Side-chain changes in a minibinder against a Micromonosporaceae kinase

The target was a kinase from Micromonosporaceae, possibly a single domain of it: MADYLVLVNGLPGSGKTTLANQLASAMDVPLICKDVLKEAMAAALPGIPTTAFGVVASQAMWELAAATHGLVILESWWFKPRDLGYVHDGLRRCASPAAIEIWCDVPASLARERYRNRRRAALYNDDRQLAESWPRWAAEAEPLGVAARIMVRTDRPVPVAKLVDEISTTFGLP

The starting binder had the sequence: DIFQEFLSILRDFLRAGATPEAAAEFREQFRSLLKKHGYSGGDDDDDDDDDSPVVRAERAILKQVAAAVVARQQQ

Co-folded model of the target and the binder:
């Protein structure tokens, strides 16, 4: 089980995947991205609606976290009204490790534009989902609040070395 | 359902570790699961198609599992 978890959270298009990759490289630790698992399963299972893979991808992500030790970075969009209970369950599966939540802080309108402009293949055919979900996401997006929180502005270059130092200090690591 | 079977296969792979034997077993079980549910066409050709969706899915999953298992063993 992981000893330390870093949860990289933020709206779709907030730059969380870029930040998570930069952190994992800088800290030389595993990164588990929910959308990588989701894309892999959906590619192997054509004909199943993309929305059907969210729960199993999340469950697979937490299974991987429970099988790891040391520090592990998890990257996902966690919408608190929908996902808070599932994250509590995931943390309990990992024996309640020390955790940090990094919130990728950008204006919702900028995140929406980035997400629309970088929309991936048909798996993420989110035009309908975007129209239906985004108003609520923009209005209610906030950190989960399950752990010590670091707010990171991702509408500008992130000082990754300073962020690594802050994570290490928070966990009491050298 | 297919998702619960997938999670069961993943759990077995994680418990067995990331040995070449465990990875081979995962691939066999994953492909068998897909065939059982009608998603794998031309099973005999899968080994020769490195760009197939199934092969790409296996590679992506195995990459993330290998990272998790290496951290557990701490080198």
């Amino acid at each position: 089980m992981a000893d330390y978890l870093v949860l990289v959270n933020g709206l779709p298009g907030s730059g969380k995947t870029t930040l998570a990759n930069q952190l994992a490289s800088a800290m030389d630790v595993p990164l588990i991205c929910k959308d990588v698992l989701k894309e892999a399963m959906a590619a192997a299972l054509p004909g199943i609606p993309t929305t059907a893979f969210g729960v199993v991808a999340s469950q697979a992500m937490w299974e991987l976290a429970a099988a790891t030790h040391g520090l592990v970075i998890l990257e996902s969009w966690w919408f608190k009204p929908r996902d808070l209970g599932y994250v509590h369950d995931g943390l309990r599966r990992c024996a309640s490790p020390a955790a940090i939540e990094i919130w990728c802080d950008v204006p919702a309108s900028l995140a929406r534009e980035r997400y629309r402009n970088r929309r991936r293949a048909a798996l993420y055919n989110d035009d309908r989902q975007l129209a239906e979900s985004w108003p609520r996401w923009a209005a209610e997006a906030e950190p989960l609040g399950v752990a010590a929180r670091i707010m990171v502005r991702t509408d500008r270059p992130v000082p990754v070395a300073k962020l690594v130092d802050e994570i290490s200090t928070t966990f009491g690591l050298p | 359902d297919i998702f619960q079977e997938f999670l069961s296969i993943l759990r077995d792979f994680l418990r067995a570790g990331a040995t070449p034997e465990a990875a081979a077993e995962f691939r066999e079980q994953f492909r068998s699961l897909l065939k059982k549910h009608g998603y794998s066409g031309g099973d005999d050709d899968d080994d020769d198609d490195d760009d197939s969706p199934v092969v790409r899915a296996e590679r992506a999953i195995l990459k993330q599992v290998a990272a998790a298992v290496v951290a557990r063993q701490q080198q």

All structures and outcomes described here were predicted by computation, and none was measured.

1. In the model, A71G appeared to improve binding. The alanine, in the binder's loop after helix 3, had rested against target P30, which the glycine only grazed. A reduced contact did not explain the gain, although glycine may have let the loop settle more comfortably. This variant became the parent.

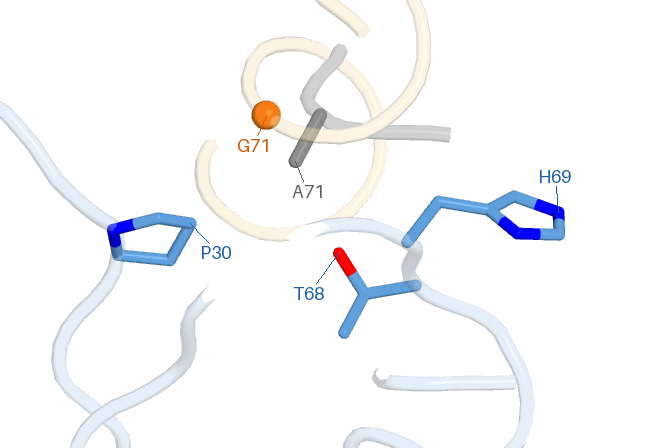
Binder change A71G, with the old side chain gray, the new one orange, and target P30, T68 and H69 blue. Here and below, any dashes link polar atoms that lie close in one sampled model; the text goes by what most predictions agree on, which may be fewer bonds.

2. Against the parent, the I61V variant was predicted to be much the weaker binder. I61, in binder helix 3, had only brushed target L37, yet shortening it left no reliable binding pose. So slight a contact could not account for the loss, which may have reflected poorer packing within the binder. Isoleucine was retained.

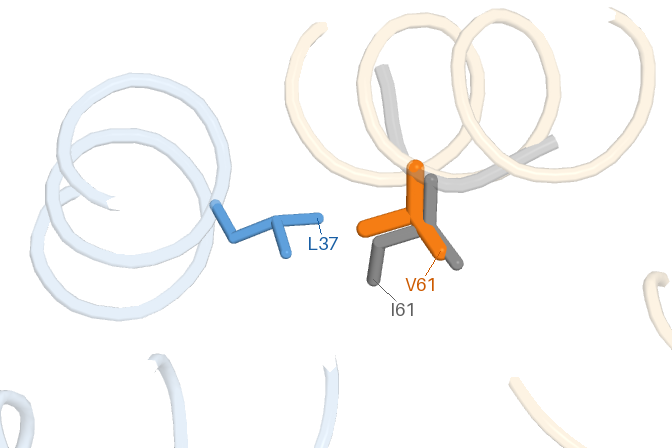
Binder change I61V beside target L37.

3. With F6A and A68R, predicted binding deteriorated sharply. Binder F6, in helix 1, had lain against target M41, while A68, in helix 3, had lightly touched target P30 and T68. The variant could not be placed with confidence and was dropped. Either the loss of an aromatic ring or the arrival of a long, charged side chain could have been responsible.

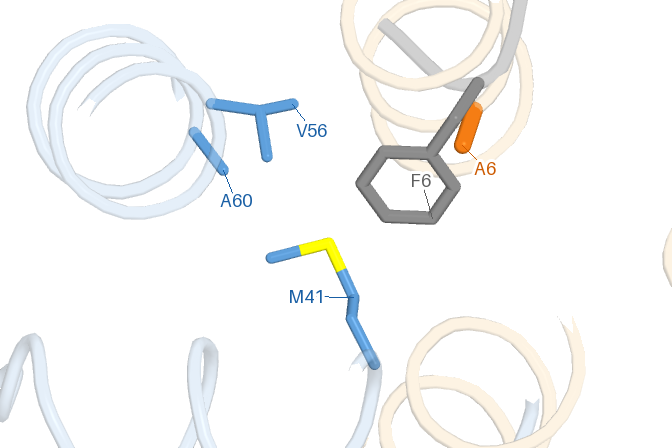
F6A overlaid on the parent's pose, with target M41, V56 and A60.

4. Carrying L7Y, F30I and Q64L, the binder was expected to bind far worse. Binder L7 (helix 1) had met target V56, Q59 and A60, and binder F30 (helix 2) had met target A44. Binder Q64 (helix 3) had contacted target I32, V36 and L37 and hydrogen-bonded to the backbone of target C33, which a leucine side chain cannot do. No dependable pose emerged, no single change could be blamed, and the parent stood.

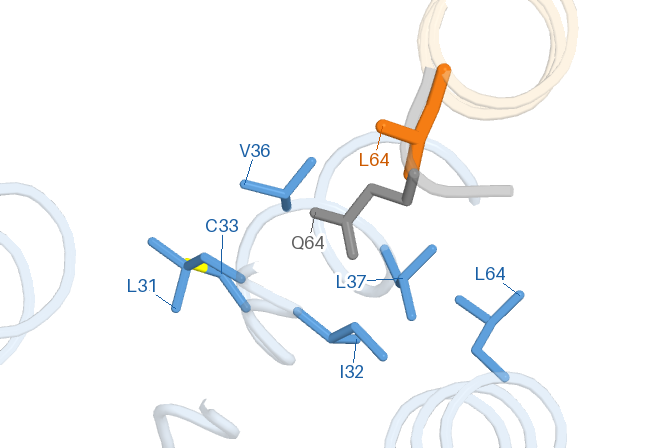
Q64L overlaid on the parent's pose, with target I32, C33, V36 and L37.

5. The changes I2R, F30Y and Q64V greatly worsened computed affinity. In the parent, I2 of helix 1 had touched target L45, and binder F30 had covered target A44. The variant added a charge and a hydroxyl at these nonpolar contacts and removed the amide that bonded to target C33. Any of these might have explained its uncertain placement, and it was discarded.

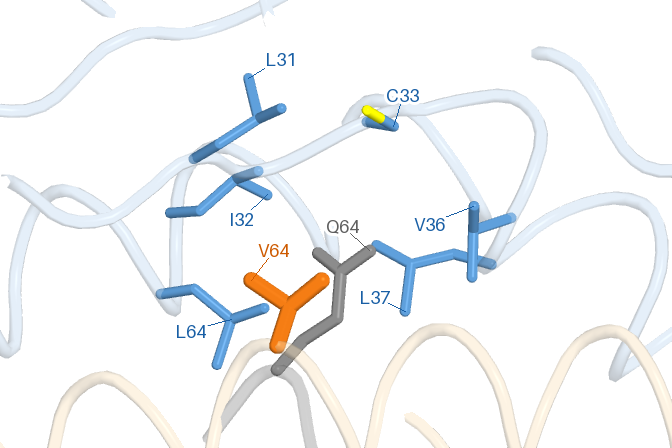
Q64V overlaid on the parent's pose, with target I32, C33, V36 and L37.

6. With L14I, Y39F and L62I in place, the binder was predicted to outbind the parent. In helix 1, I14 still touched target E63 and L64 but lost A67. Binder F39, in the loop after helix 2, kept target L45 and I48 and added P46, a nonpolar patch plausibly suited to a ring without a hydroxyl. Position 62, in helix 3, had no lasting target contact before or after. Elsewhere, binder I61 gained target A40, binder A68 gained target I32 and L64, and binder R72 left target H69. All three changes were carried forward, their separate contributions unresolved.

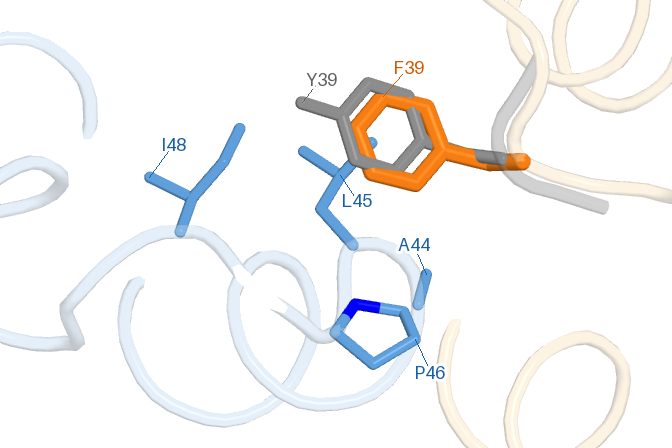
Binder change Y39F with target A44, L45, P46 and I48.

7. As modelled, I14V and V65T left the binder better at binding the target. Position 14 exchanged target E63 and L64 for A67, while T65, in helix 3, kept the valine's contact with target L64. Binder L10, A67 and Q73 gained target L64, P30 and A24, respectively, and binder A68 lost target I32. The smaller residue at 14, with a threonine shaped much like the valine it replaced, may have let the helices reseat. Both changes entered the parent.

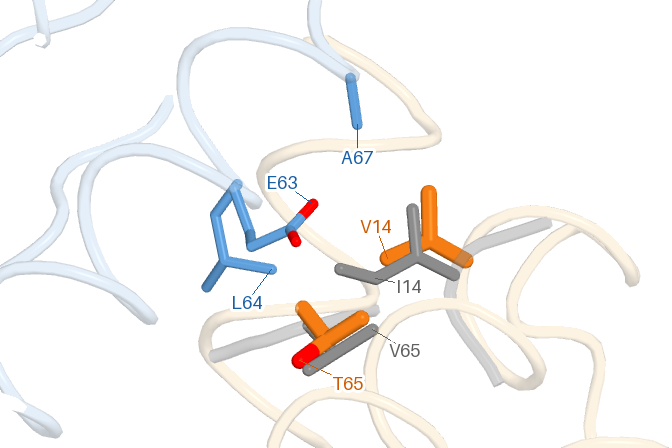
Binder changes I14V and V65T with target E63, L64 and A67.

8. The Q73N variant was predicted to bind about as well as the parent. In the binder's terminal loop, asparagine kept the contact with target A24 and added D28 and V29, hydrogen-bonding to both through its own backbone. These bonds brought no evident benefit, perhaps because they merely replaced bonds to water. The change was not adopted.

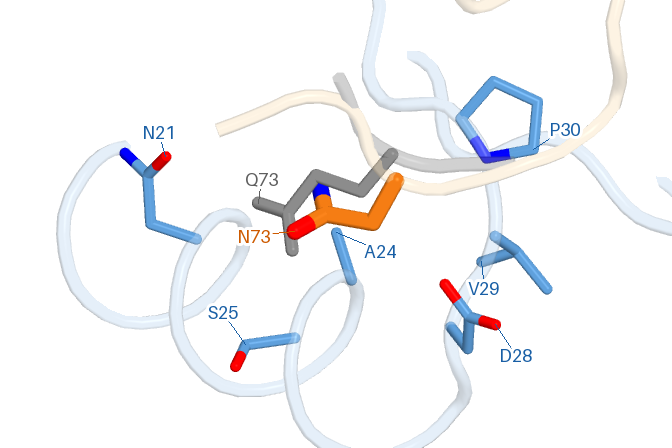
Binder change Q73N with target A24, D28 and V29.

9. Under R72K, computed binding remained essentially unchanged. The loop arginine had leaned on target D28, whereas lysine only skimmed D28, V29 and P30, and binder Q73 gained a bond between its backbone and that of target V29. Conserving the positive charge may have made the exchange tolerable. The parent kept R72.

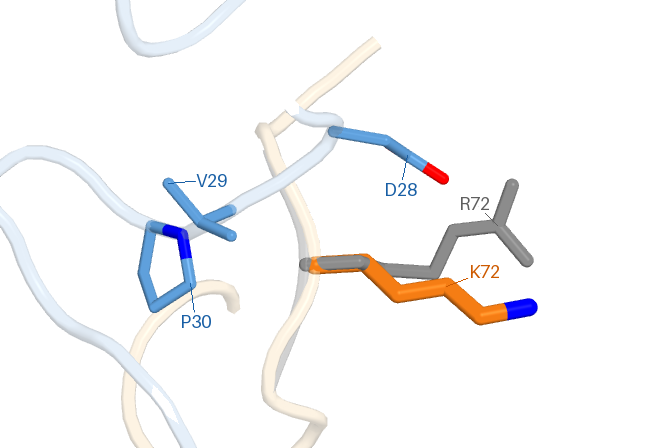
Binder change R72K with target D28, V29 and P30.

10. With Q64A, the binder was expected to bind worse. The glutamine had lain against target I32 and V36 and bonded to the backbone of C33. Alanine scarcely reached target L37 and L64, and binder A67 also lost target P30. Made alone, this change suggested that the glutamine's reach and hydrogen bond mattered in their own right, and Q64 was retained.

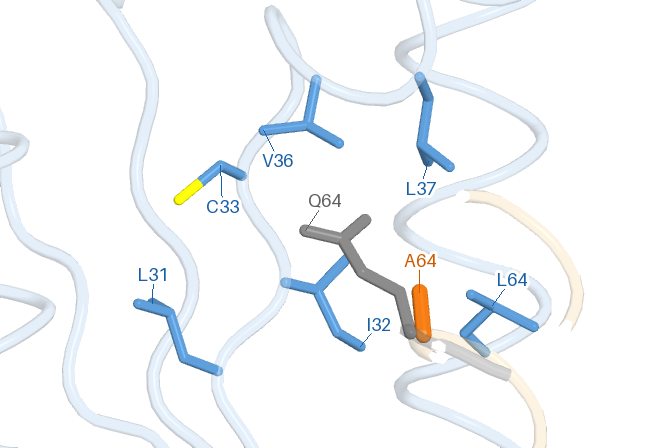
Binder change Q64A with target I32, C33, V36, L37 and L64.

11. In the model, L7N, A57Q and I61V left the binder far worse at binding. Binder L7 had covered target V56, Q59 and A60, and both A57 and I61 of helix 3 had met target A40. The variant found no trustworthy pose and was rejected. Polar amides probably suited these largely nonpolar sites poorly, but I61V alone had been very damaging earlier and might have sufficed.

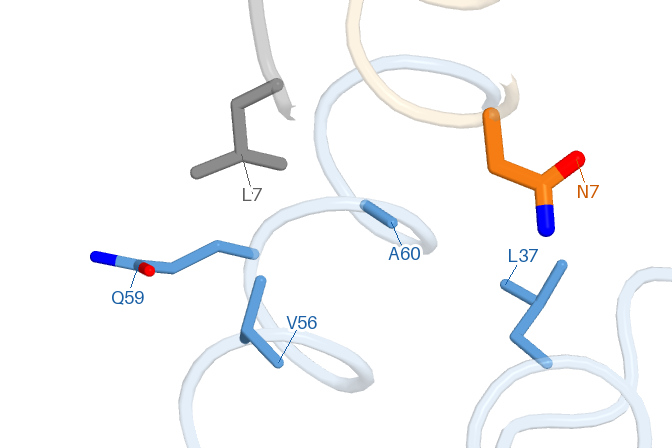
L7N overlaid on the parent's pose, with target L37, V56, Q59 and A60.

12. Compared with the parent, the variant bearing K35R and G42A was predicted to be a roughly equal binder. Neither position, in helix 2 and the following loop respectively, engaged the target consistently before or after, which probably explained the indifference. Neither change was kept.

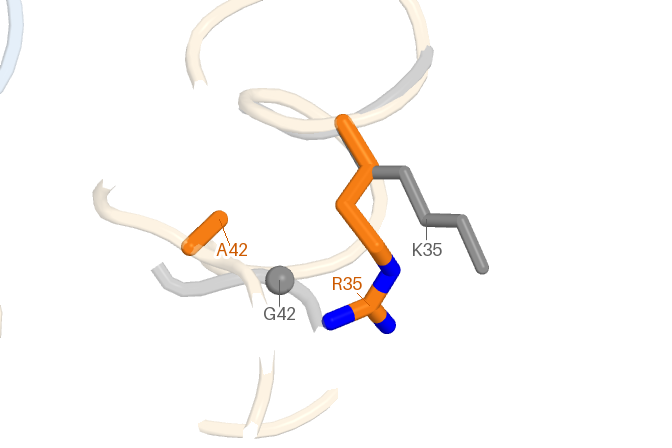
Binder changes K35R and G42A, with no target residue near enough to be drawn.

13. With T65Y, modelled binding deteriorated severely. The threonine had fitted against target L64, whereas the tyrosine variant had no well-defined placement. Since both valine and threonine had been accommodated, the ring was probably too bulky for this site. T65 stayed.

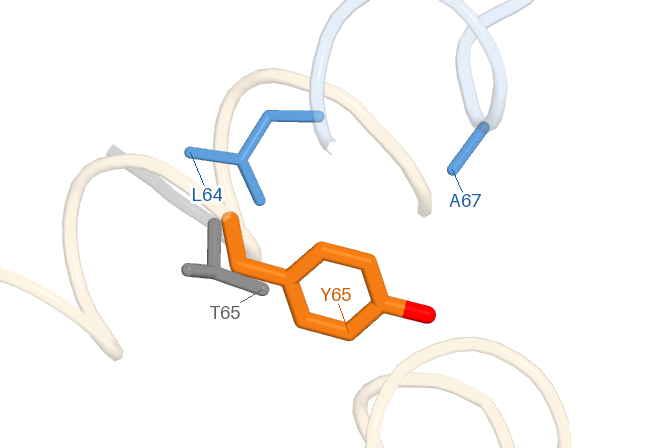
Binder change T65Y with target L64 and A67.

14. A binder carrying F6Y and Q64F was expected to bind much worse. The first change added a hydroxyl to the ring that had met target M41, and the second replaced the amide bonded to target C33 with a bulky nonpolar ring. Either could have accounted for the lack of a reliable pose, and the parent was retained.

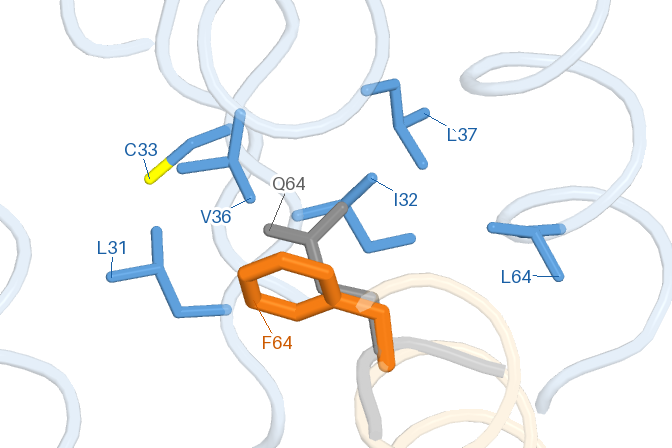
Binder change Q64F with target I32, C33, V36 and L37.

15. Together, F39L and Q64K greatly lowered predicted affinity. Binder F39 had spanned target L45, P46 and I48, which leucine might cover less fully, while lysine would bring a charge beside the nonpolar target residues I32 and V36. The modelled complex was too uncertain to test either explanation, and both changes were dropped.

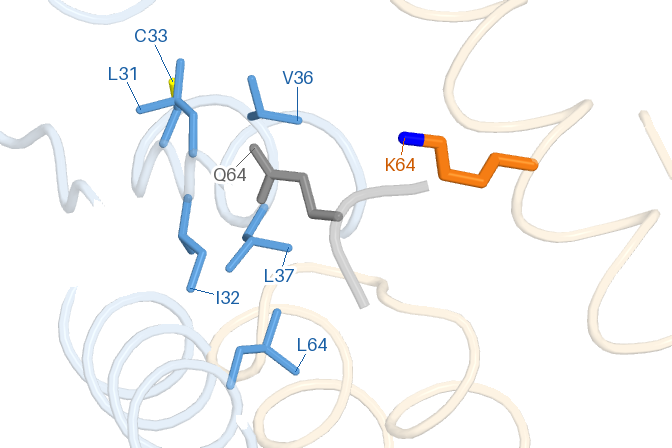
Q64K overlaid on the parent's pose, with target I32, C33, V36 and L37.

16. With F39W and R72N in place, the binder was predicted to fall far short of the parent. W39 kept no stable hold on target L45, P46 or I48. Position 72 moved from target D28 to P30 and H69 and bonded to the backbone of target L71, while binder A67 and Q73 lost target P30 and A24, respectively. Tryptophan may have been too large for its patch, although its effect was not isolated. The variant was set aside.

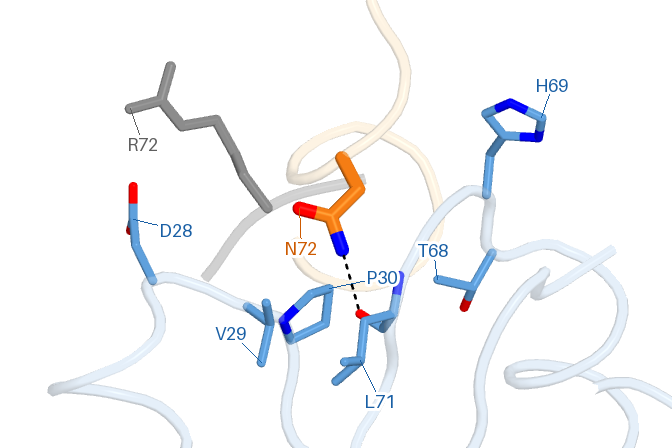
R72N with the parent overlaid on the variant's pose, showing target D28, P30, H69 and L71.

17. As computed, Q64N and A68L left the binder far worse at binding the target. Binder A68 had sat against target L64, its backbone hydrogen-bonded to target T68. Leucine may have crowded this close approach, and asparagine may have been too short to reach target C33 as glutamine had. No credible pose was obtained, and the parent stood.

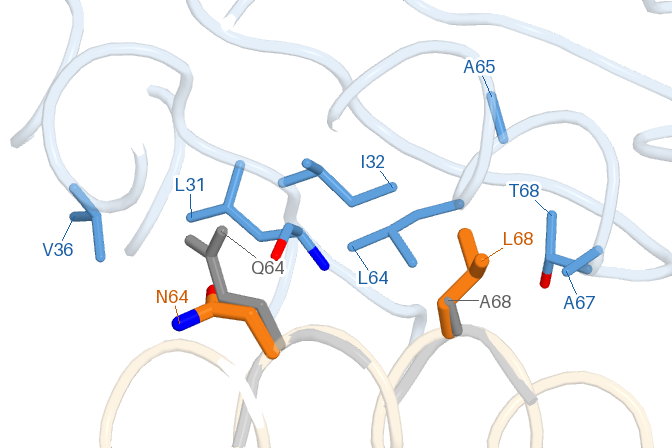
A68L and Q64N overlaid on the parent's pose, with target I32, V36, L64 and T68.

18. The L34I variant was predicted to bind about as well as the parent. In helix 2, isoleucine preserved the leucine's contact with target L45, and binder F39 additionally touched target G47. The site seemed to accept either aliphatic shape, and the change was not carried forward.

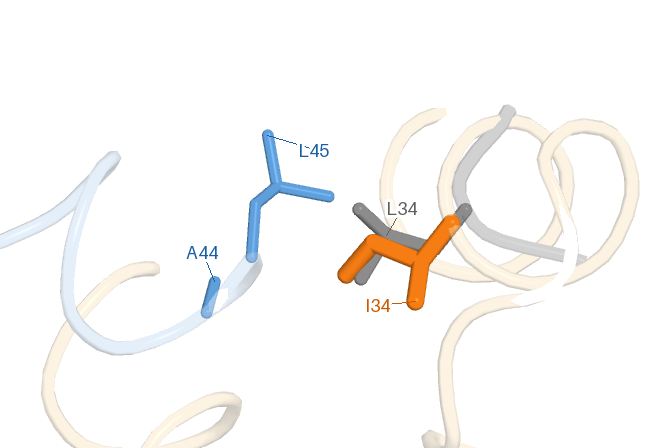
Binder change L34I with target A44 and L45.

The best design was variant 7, which differed from the start by L14V, Y39F, L62I, V65T and A71G. It was predicted to bind far better than the starting binder, through a confidently modelled interface. Its sequence was: DIFQEFLSILRDFVRAGATPEAAAEFREQFRSLLKKHGFSGGDDDDDDDDDSPVVRAERAIIKQTAAAVVGRQQQ

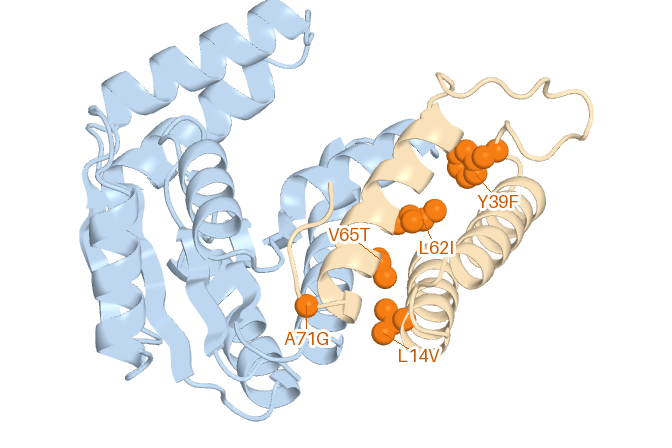
The final complex, with the target pale blue, the binder pale orange, and side chains that differ from the start as orange spheres.

Overall, the predictions favored a largely nonpolar binding face. On binder helix 1, I2, F3, F6, L7 and L10 covered target L45, F53, V56, M41, A60 and L64, with a compact V14 beside them and R11 forming a salt bridge to target E63. Binder F30, leucine or isoleucine at 34, and phenylalanine at 39 served the target patch from A44 to I48. On helix 3, where P53 and A57 met target A43 and A40, single changes gave the clearest preferences: isoleucine over valine at 61, a hydrogen-bonding glutamine over alanine at 64, and a small threonine over tyrosine at 65. Glycine was favored just beyond, at 71.

The predictions also disfavored combinations that put polar or charged groups on nonpolar contacts, enlarged binder A57 or A68, resized F6 or F39, or replaced Q64, although individual blame within them remained uncertain. Conservative changes at binder positions 35, 42, 72 and 73 made little predicted difference, even when they added hydrogen bonds.